# Designing an antibody Fv against a thioredoxin reductase

The starting design is an antibody Fv whose heavy chain (HC) and light chain (LC) sit across the loops and a helix of a Flavobacteriaceae thioredoxin reductase, possibly just one domain of it.

Target: MNTIDLYGADWCPDCQRAKAYLKENNIDFNFVDVDLDKEATAKVEDINKGKRIIPTIIINEKPYTNPDNSVLASVLGINEQGRVILYGADWCPDCQRAKVFTR

Starting design: VH: QVQLVQSGAEVKKPGSSVKVSCKASGGSFSNYMISWVRQAPGQGLEWMGGIYFVTGYANYAQKFQGRVTITADESTSTAYMELSSLRSEDTAVYYCARLEKKIRALDFWGQGTLVTVSS VL: DIVMTQSPDSLAVSLGERATINCKSSQSLYNIWEEKDVLAWYQQKPGQPPKLLIYWASTRASGVPDRFSGSGSGTDFTLTISSLQAEDVAVYYCQQYLHEFGTFGQGTKVEIK

Folding the sequences together gives this model.
Amino acid sequence: MNTIDLYGADWCPDCQRAKAYLKENNIDFNFVDVDLDKEATAKVEDINKGKRIIPTIIINEKPYTNPDNSVLASVLGINEQGRVILYGADWCPDCQRAKVFTR
Amino acid sequence: QVQLVQSGAEVKKPGSSVKVSCKASGGSFSNYMISWVRQAPGQGLEWMGGIYFVTGYANYAQKFQGRVTITADESTSTAYMELSSLRSEDTAVYYCARLEKKIRALDFWGQGTLVTVSS
Amino acid sequence: DIVMTQSPDSLAVSLGERATINCKSSQSLYNIWEEKDVLAWYQQKPGQPPKLLIYWASTRASGVPDRFSGSGSGTDFTLTISSLQAEDVAVYYCQQYLHEFGTFGQGTKVEIK
């Protein structure tokens, strides 16, 4: 079982994208609101060399700064076979569409 | 009974600055943003920016970036808005209002502070 | 930079009649985190600060009479006063707060006909 802490804010588009991806794949996570938590803000800034970059997602104690969905899939072992994602073979006309929703 | 009480009306000359205070009472404000909204005579509402008490994180509407500074003192539950390089078009009533994050709306408003900029 | 456009700029309605105010946003106000449209309505009576009426497009704030209702989604929203009362004479504003920056519509003045 993965321990996932999403440091972010509900107004943030990249945070919304990450949440949607995790929720779509039935992955639970702890949300930490950086607007309301001094300690969380300090942690994010420490991870990101003084910058408050969100989302910063800590997965099993390892930080990922604004990871896209492909990074999340790789780190979390998400099997995307049922979503028709073709790795290493760019013959598929729909490969552009698959990449579009990773943002 | 959340209350936001603002400082009194001010008359300022062009080129000067004004600092309006907003004291919050009647509840915990650690989970809220204080937003600043102004209204020129006979005009609509204009969002200026806001600040979270706990983190001190402030944001500003692009129009006011560089002229407005929003600060907060968590120990006194008071937020401040300072507008510099005042012009006659900055004559307005300045409101503070609480943003409740769970509903993302301004659920409590201060009484307003009239700032008049005239030579 | 989400632009909020209200219509009409003003309207006059007889007591007890229905008033309808429209608000249009330059982009969708749907927040996938909250699964709701981030649209609020405010009432401002003469000489008073604004008062929250509706949030999440259709949820009435505490203490707001049942004659006020909000509807719509995406980019098109409506505030309805089902039976206008004398105390409803005010300017009404819609507001988005989808992301970090909120913006208001220009306002709609409601008067007794």

Numbering is sequential along each chain, and residues without an HC or LC label belong to the target. The HC loops meet Asp10, the stretch from Asp33 to Asp37, and Arg52. The LC loops cover Trp11, Pro13 and the helix bearing Gln16, Lys19 and Lys23.

Every structure here is a computed model and every outcome a prediction, not a measurement. Each step is compared with the parent, the best design so far.

## 1. HC Val54 to Asp

Problem: HC Val54, in CDR-H2, rests against Leu36. What happens when it becomes Asp?

Solution: The variant is expected to be a weaker binder, and the parent stays. No reliable pose emerges. A carboxylate probably suits neither nonpolar Leu36 nor the acidic residues flanking it.

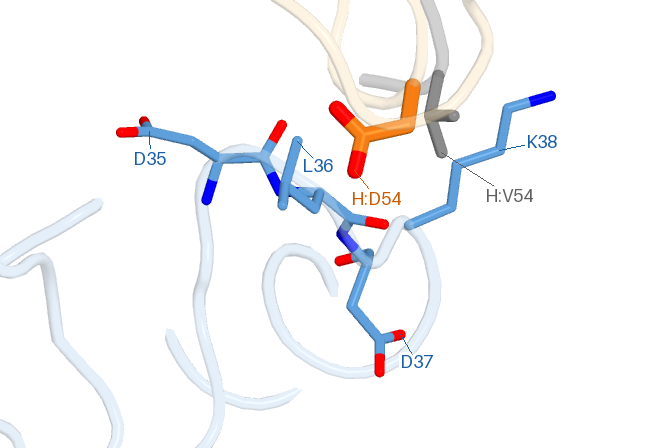
HC Val54 to Asp, overlaid on the parent's pose near Asp35, Leu36, Asp37 and Lys38, with the old side chain gray, the new one orange and target residues blue. Throughout, dashed lines are the polar contacts of just the one model drawn; a bond that most other predictions lack is treated as absent in the text.

## 2. HC Arg104 to Lys

Problem: HC Arg104, in CDR-H3, forms a salt bridge with Asp10. How does Lys compare?

Solution: It ranks about level, so Arg is kept. Lys only grazes Asp10 and Trp11, and HC Lys101 also loses its bridge to Asp10. These charge pairs apparently contribute little.

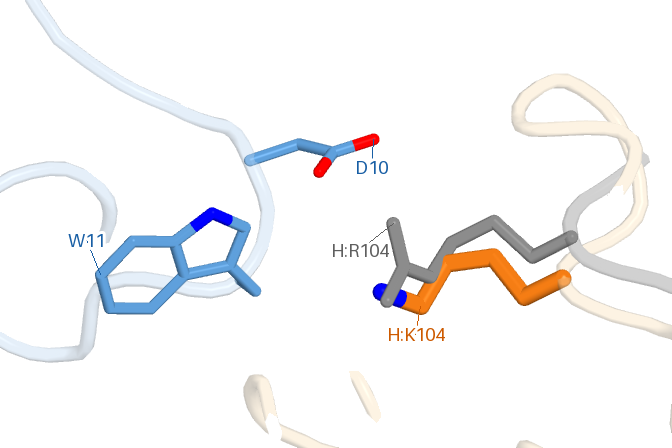
HC Arg104 to Lys, beside Asp10 and Trp11.

## 3. HC Ser30 to Leu

Problem: HC Ser30, in CDR-H1, just brushes Leu36. What does Leu do here?

Solution: The prediction is essentially unchanged, and Ser stays. Leu also scarcely reaches Leu36, suggesting that this position is too peripheral for the added bulk to matter.

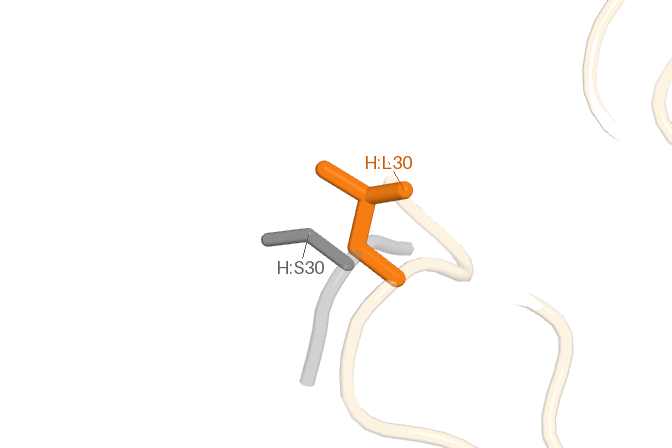
HC Ser30 to Leu, with no target residue near enough to draw.

## 4. LC Ile32 to Pro

Problem: LC Ile32, in CDR-L1, lies against Gln16. What follows from substituting Pro?

Solution: This is a predicted gain, and the variant becomes the parent. Pro touches both Gln16 and Ala20. LC Asn31 now meets Gln16, LC Trp33 trades Asp10 for Lys23, and LC Leu98 gains a backbone hydrogen bond with Gln16. The ring may hold the loop in a shape that fits the helix, outweighing the lost salt bridges from HC Lys101 to Asp35 and HC Arg104 to Asp10.

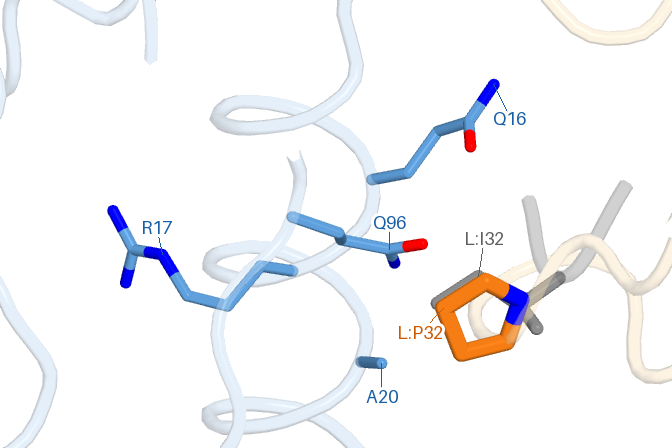
LC Ile32 to Pro, near Gln16, Arg17 and Ala20.

## 5. HC Thr55 to His

Problem: HC Thr55, in CDR-H2, hydrogen-bonds to the Asp35 backbone and nestles against Asp35, Leu36 and Asp37. How does His fare?

Solution: The variant ranks far lower and is dropped. His hydrogen-bonds to Asp35 and Arg52 and touches Thr41, but HC Tyr52 leaves Leu36 and LC Asn31 leaves Gln16. The larger ring seems to shift the binder, at a cost its new bonds cannot repay.

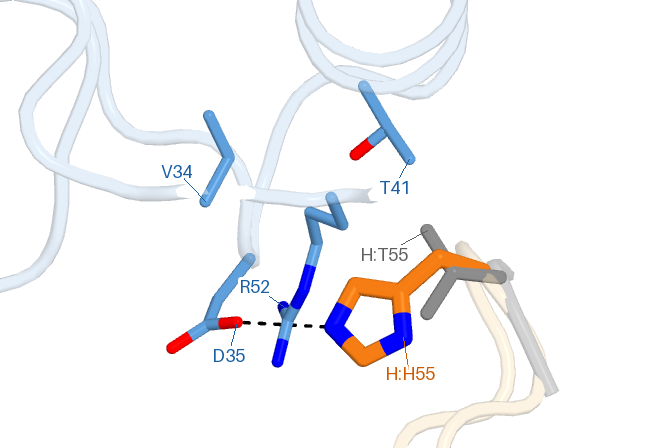
HC Thr55 to His, with the parent overlaid on the new pose near Val34, Asp35, Thr41 and Arg52.

## 6. HC Tyr57 to His

Problem: HC Tyr57, in CDR-H2, leans on Thr41 and Arg52. What is the effect of His?

Solution: The calculation strongly disfavors it, so Tyr remains. The model settles on no dependable pose. A smaller, more polar ring may offer Arg52 a poorer surface.

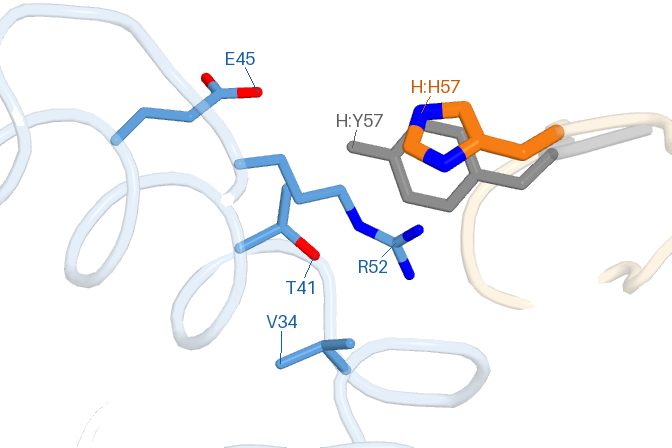
HC Tyr57 to His, overlaid on the parent's pose near Thr41, Glu45 and Arg52.

## 7. HC Tyr57 to Ala

Problem: What if the same HC Tyr57, against Thr41 and Arg52, becomes Ala?

Solution: A large predicted loss rules it out, again with an uncertain pose. Together, the two substitutions suggest that this site needs the reach and broad aromatic face of Tyr.

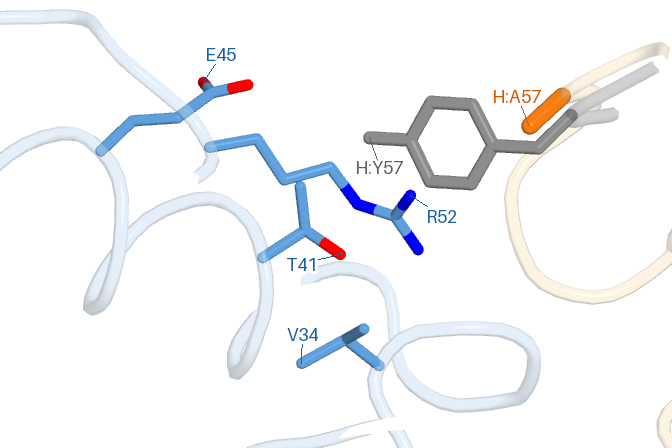
HC Tyr57 to Ala, overlaid on the parent's pose near Thr41, Glu45 and Arg52.

## 8. LC Glu100 to Tyr

Problem: LC Glu100, in CDR-L3, lies along Trp11. How does Tyr do in its place?

Solution: It is expected to hurt badly, and Glu is retained. The complex cannot be modelled with confidence. Aromatic rings often pair well, but this one may be too bulky for the space beside Trp11.

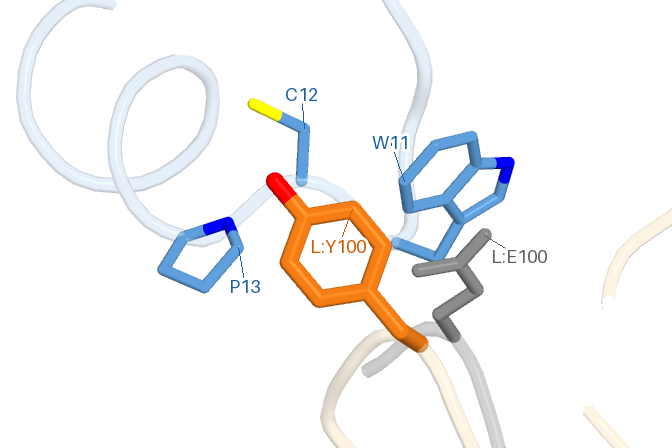
LC Glu100 to Tyr, near Trp11, Cys12 and Pro13.

## 9. LC His99 to Ser

Problem: LC His99, in CDR-L3, sits against Pro13. What does a change to Ser bring?

Solution: The variant ranks lower, leaving the parent in place. Ser merely skims Trp11 and is probably too short to cover Pro13. HC salt bridges to Asp10 and Asp35 return, but LC Pro32 loses Ala20 and LC Leu98 loses its bond with Gln16.

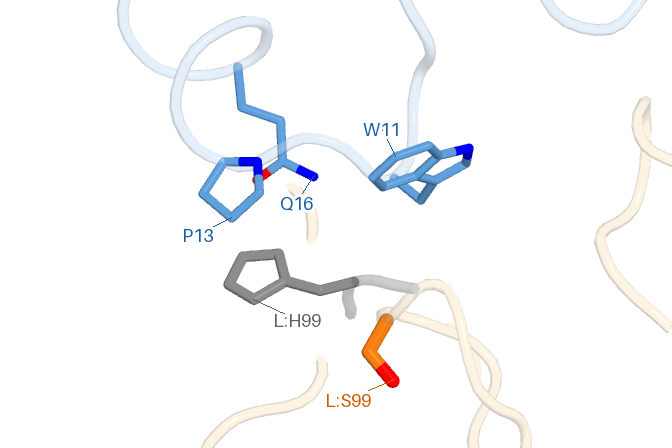
LC His99 to Ser, near Trp11, Pro13 and Gln16.

## 10. LC Leu98 to Thr

Problem: LC Leu98, in CDR-L3, makes a backbone hydrogen bond with Gln16. What happens with Thr?

Solution: The result is expected to be a much weaker binder and is set aside. No trustworthy pose is found. A backbone bond does not explain a side-chain preference, though Leu may support the loop's shape.

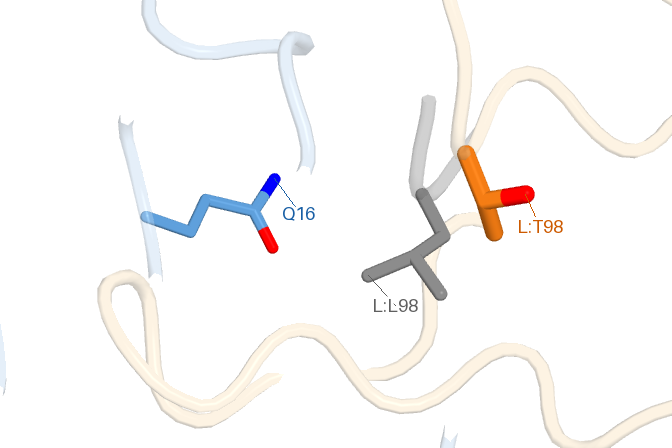
LC Leu98 to Thr, beside Gln16.

## 11. LC His99 to Met

Problem: How does Met compare with LC His99 against Pro13?

Solution: It ranks far below the parent, so His stays. Met still touches Pro13, but LC Pro32 loses Gln16, HC Thr55 loses Asp37 and HC Tyr57 loses Thr41. Reaching Pro13 seems insufficient, and the flat His ring may help seat the binder.

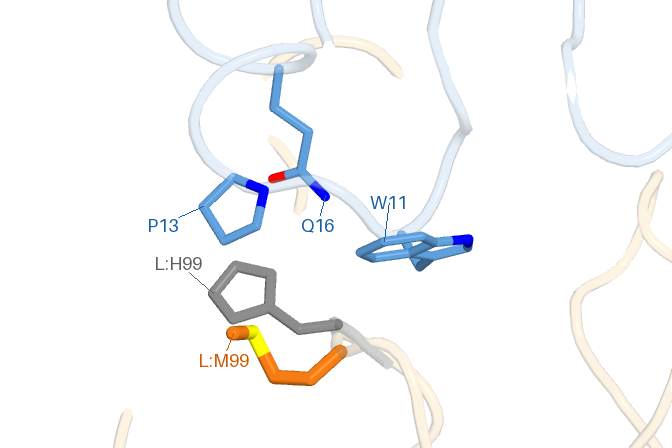
LC His99 to Met, near Trp11, Pro13 and Gln16.

## 12. LC Pro32 to Gln

Problem: LC Pro32 contacts Gln16 and Ala20. What does Gln do there?

Solution: The substitution is disfavored by the calculation, and Pro is kept. Gln makes no lasting target contact, and the LC Leu98 bond with Gln16 disappears. HC salt bridges form to Asp10, Asp35 and Lys38, yet apparently cannot replace the close fit of a compact, rigid ring.

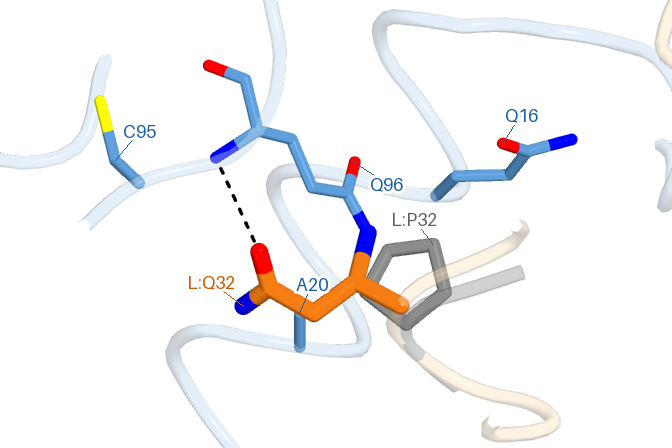
LC Pro32 to Gln, near Gln16 and Ala20.

## 13. LC Trp33 to Tyr

Problem: In the parent, LC Trp33 of CDR-L1 rests on Lys19, Lys23 and Phe29. How does Tyr fare?

Solution: It is expected to help, and this variant becomes the parent. Tyr keeps all three contacts and adds Ala20, along with a backbone hydrogen bond with Lys23. The slimmer ring probably settles closer to the helix while still covering the lysines' hydrocarbon stems.

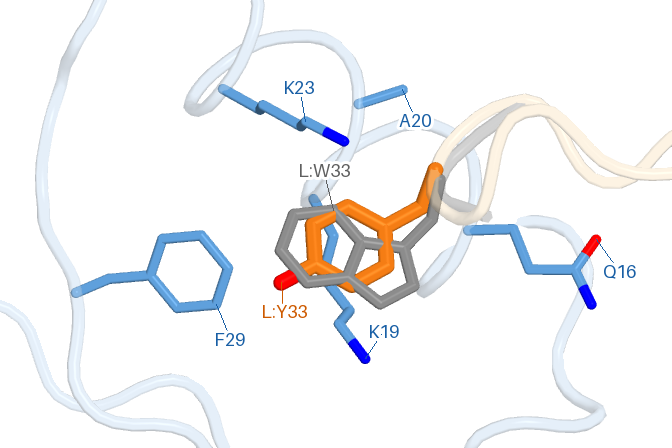
LC Trp33 to Tyr, among Lys19, Ala20, Lys23 and Phe29.

## 14. LC His99 to Gln

Problem: LC His99 still lies on Pro13 in the new parent. What is the effect of Gln?

Solution: This is a predicted loss, so His remains. Gln only brushes Trp11. The HC gains polar contacts with Asp35 and Arg52, but LC Glu35 loses its salt bridge to Lys23 and LC Leu98 its bond with Gln16. Like Ser and Met, Gln lacks the ring that seems to suit Pro13.

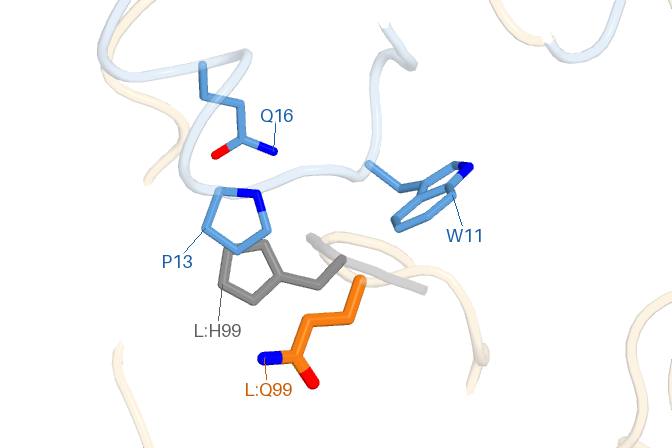
LC His99 to Gln, near Trp11, Pro13 and Gln16.

## 15. HC Val54 to Pro

Problem: HC Val54 touches Leu36. What happens when it becomes Pro?

Solution: The two rank about equally, and Val stays. Pro preserves the Leu36 contact. Set beside the Asp result, this suggests that a small nonpolar side chain is what matters.

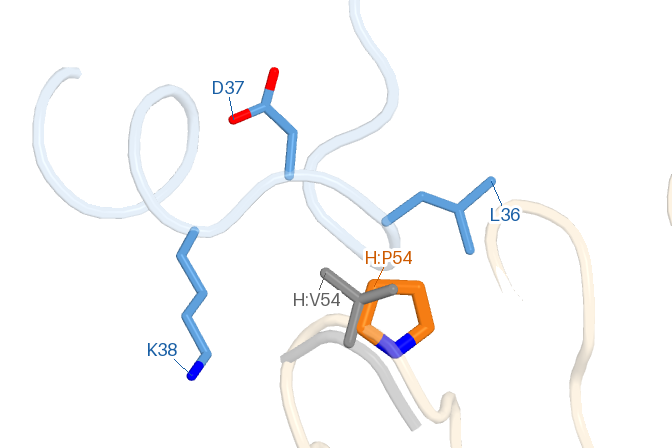
HC Val54 to Pro, near Leu36, Asp37 and Lys38.

## The resulting design

The best design, from step 13, carries LC Ile32 to Pro and LC Trp33 to Tyr. It ranks far higher than the start, and its interface is modelled with confidence.

Final design: VH: QVQLVQSGAEVKKPGSSVKVSCKASGGSFSNYMISWVRQAPGQGLEWMGGIYFVTGYANYAQKFQGRVTITADESTSTAYMELSSLRSEDTAVYYCARLEKKIRALDFWGQGTLVTVSS VL: DIVMTQSPDSLAVSLGERATINCKSSQSLYNPYEEKDVLAWYQQKPGQPPKLLIYWASTRASGVPDRFSGSGSGTDFTLTISSLQAEDVAVYYCQQYLHEFGTFGQGTKVEIK

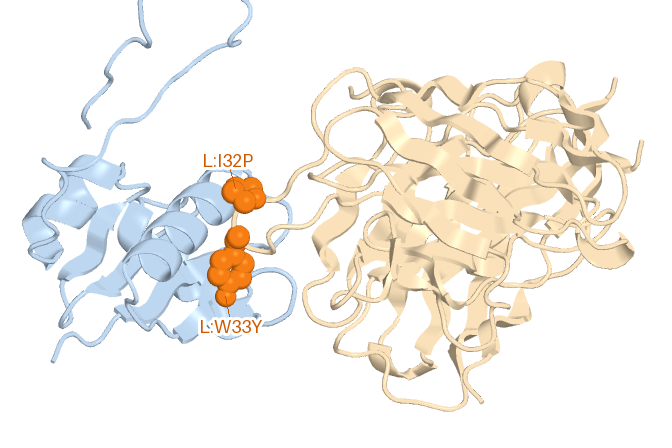
The final complex, with the target pale blue, the binder pale orange and the substituted side chains as orange spheres.

## What this target wants from a binder

Along the helix from Gln16 to Lys23, the predictions favor close-fitting rings: a rigid Pro at LC 32 and a Tyr at LC 33, with LC Glu35 pairing with Lys23. In CDR-L3, they favor keeping LC Leu98 by Gln16, LC His99 on Pro13 and LC Glu100 along Trp11.

Around Asp35 and Leu36, they favor a small nonpolar residue at HC 54 and a compact, hydrogen-bonding Thr at HC 55, with HC Tyr57 against Arg52. HC Tyr52 on Leu36 and HC Lys101 bridging Asp10 and Asp33 complete the modelled interface, though neither is substituted here. HC 30 and HC 104 each tolerate the one alternative tried.

The calculations argue against an acid beside Leu36, bulkier residues at HC 55 or LC 100, and smaller ones at HC 57. They also disfavor trading LC contacts with the helix for extra HC salt bridges.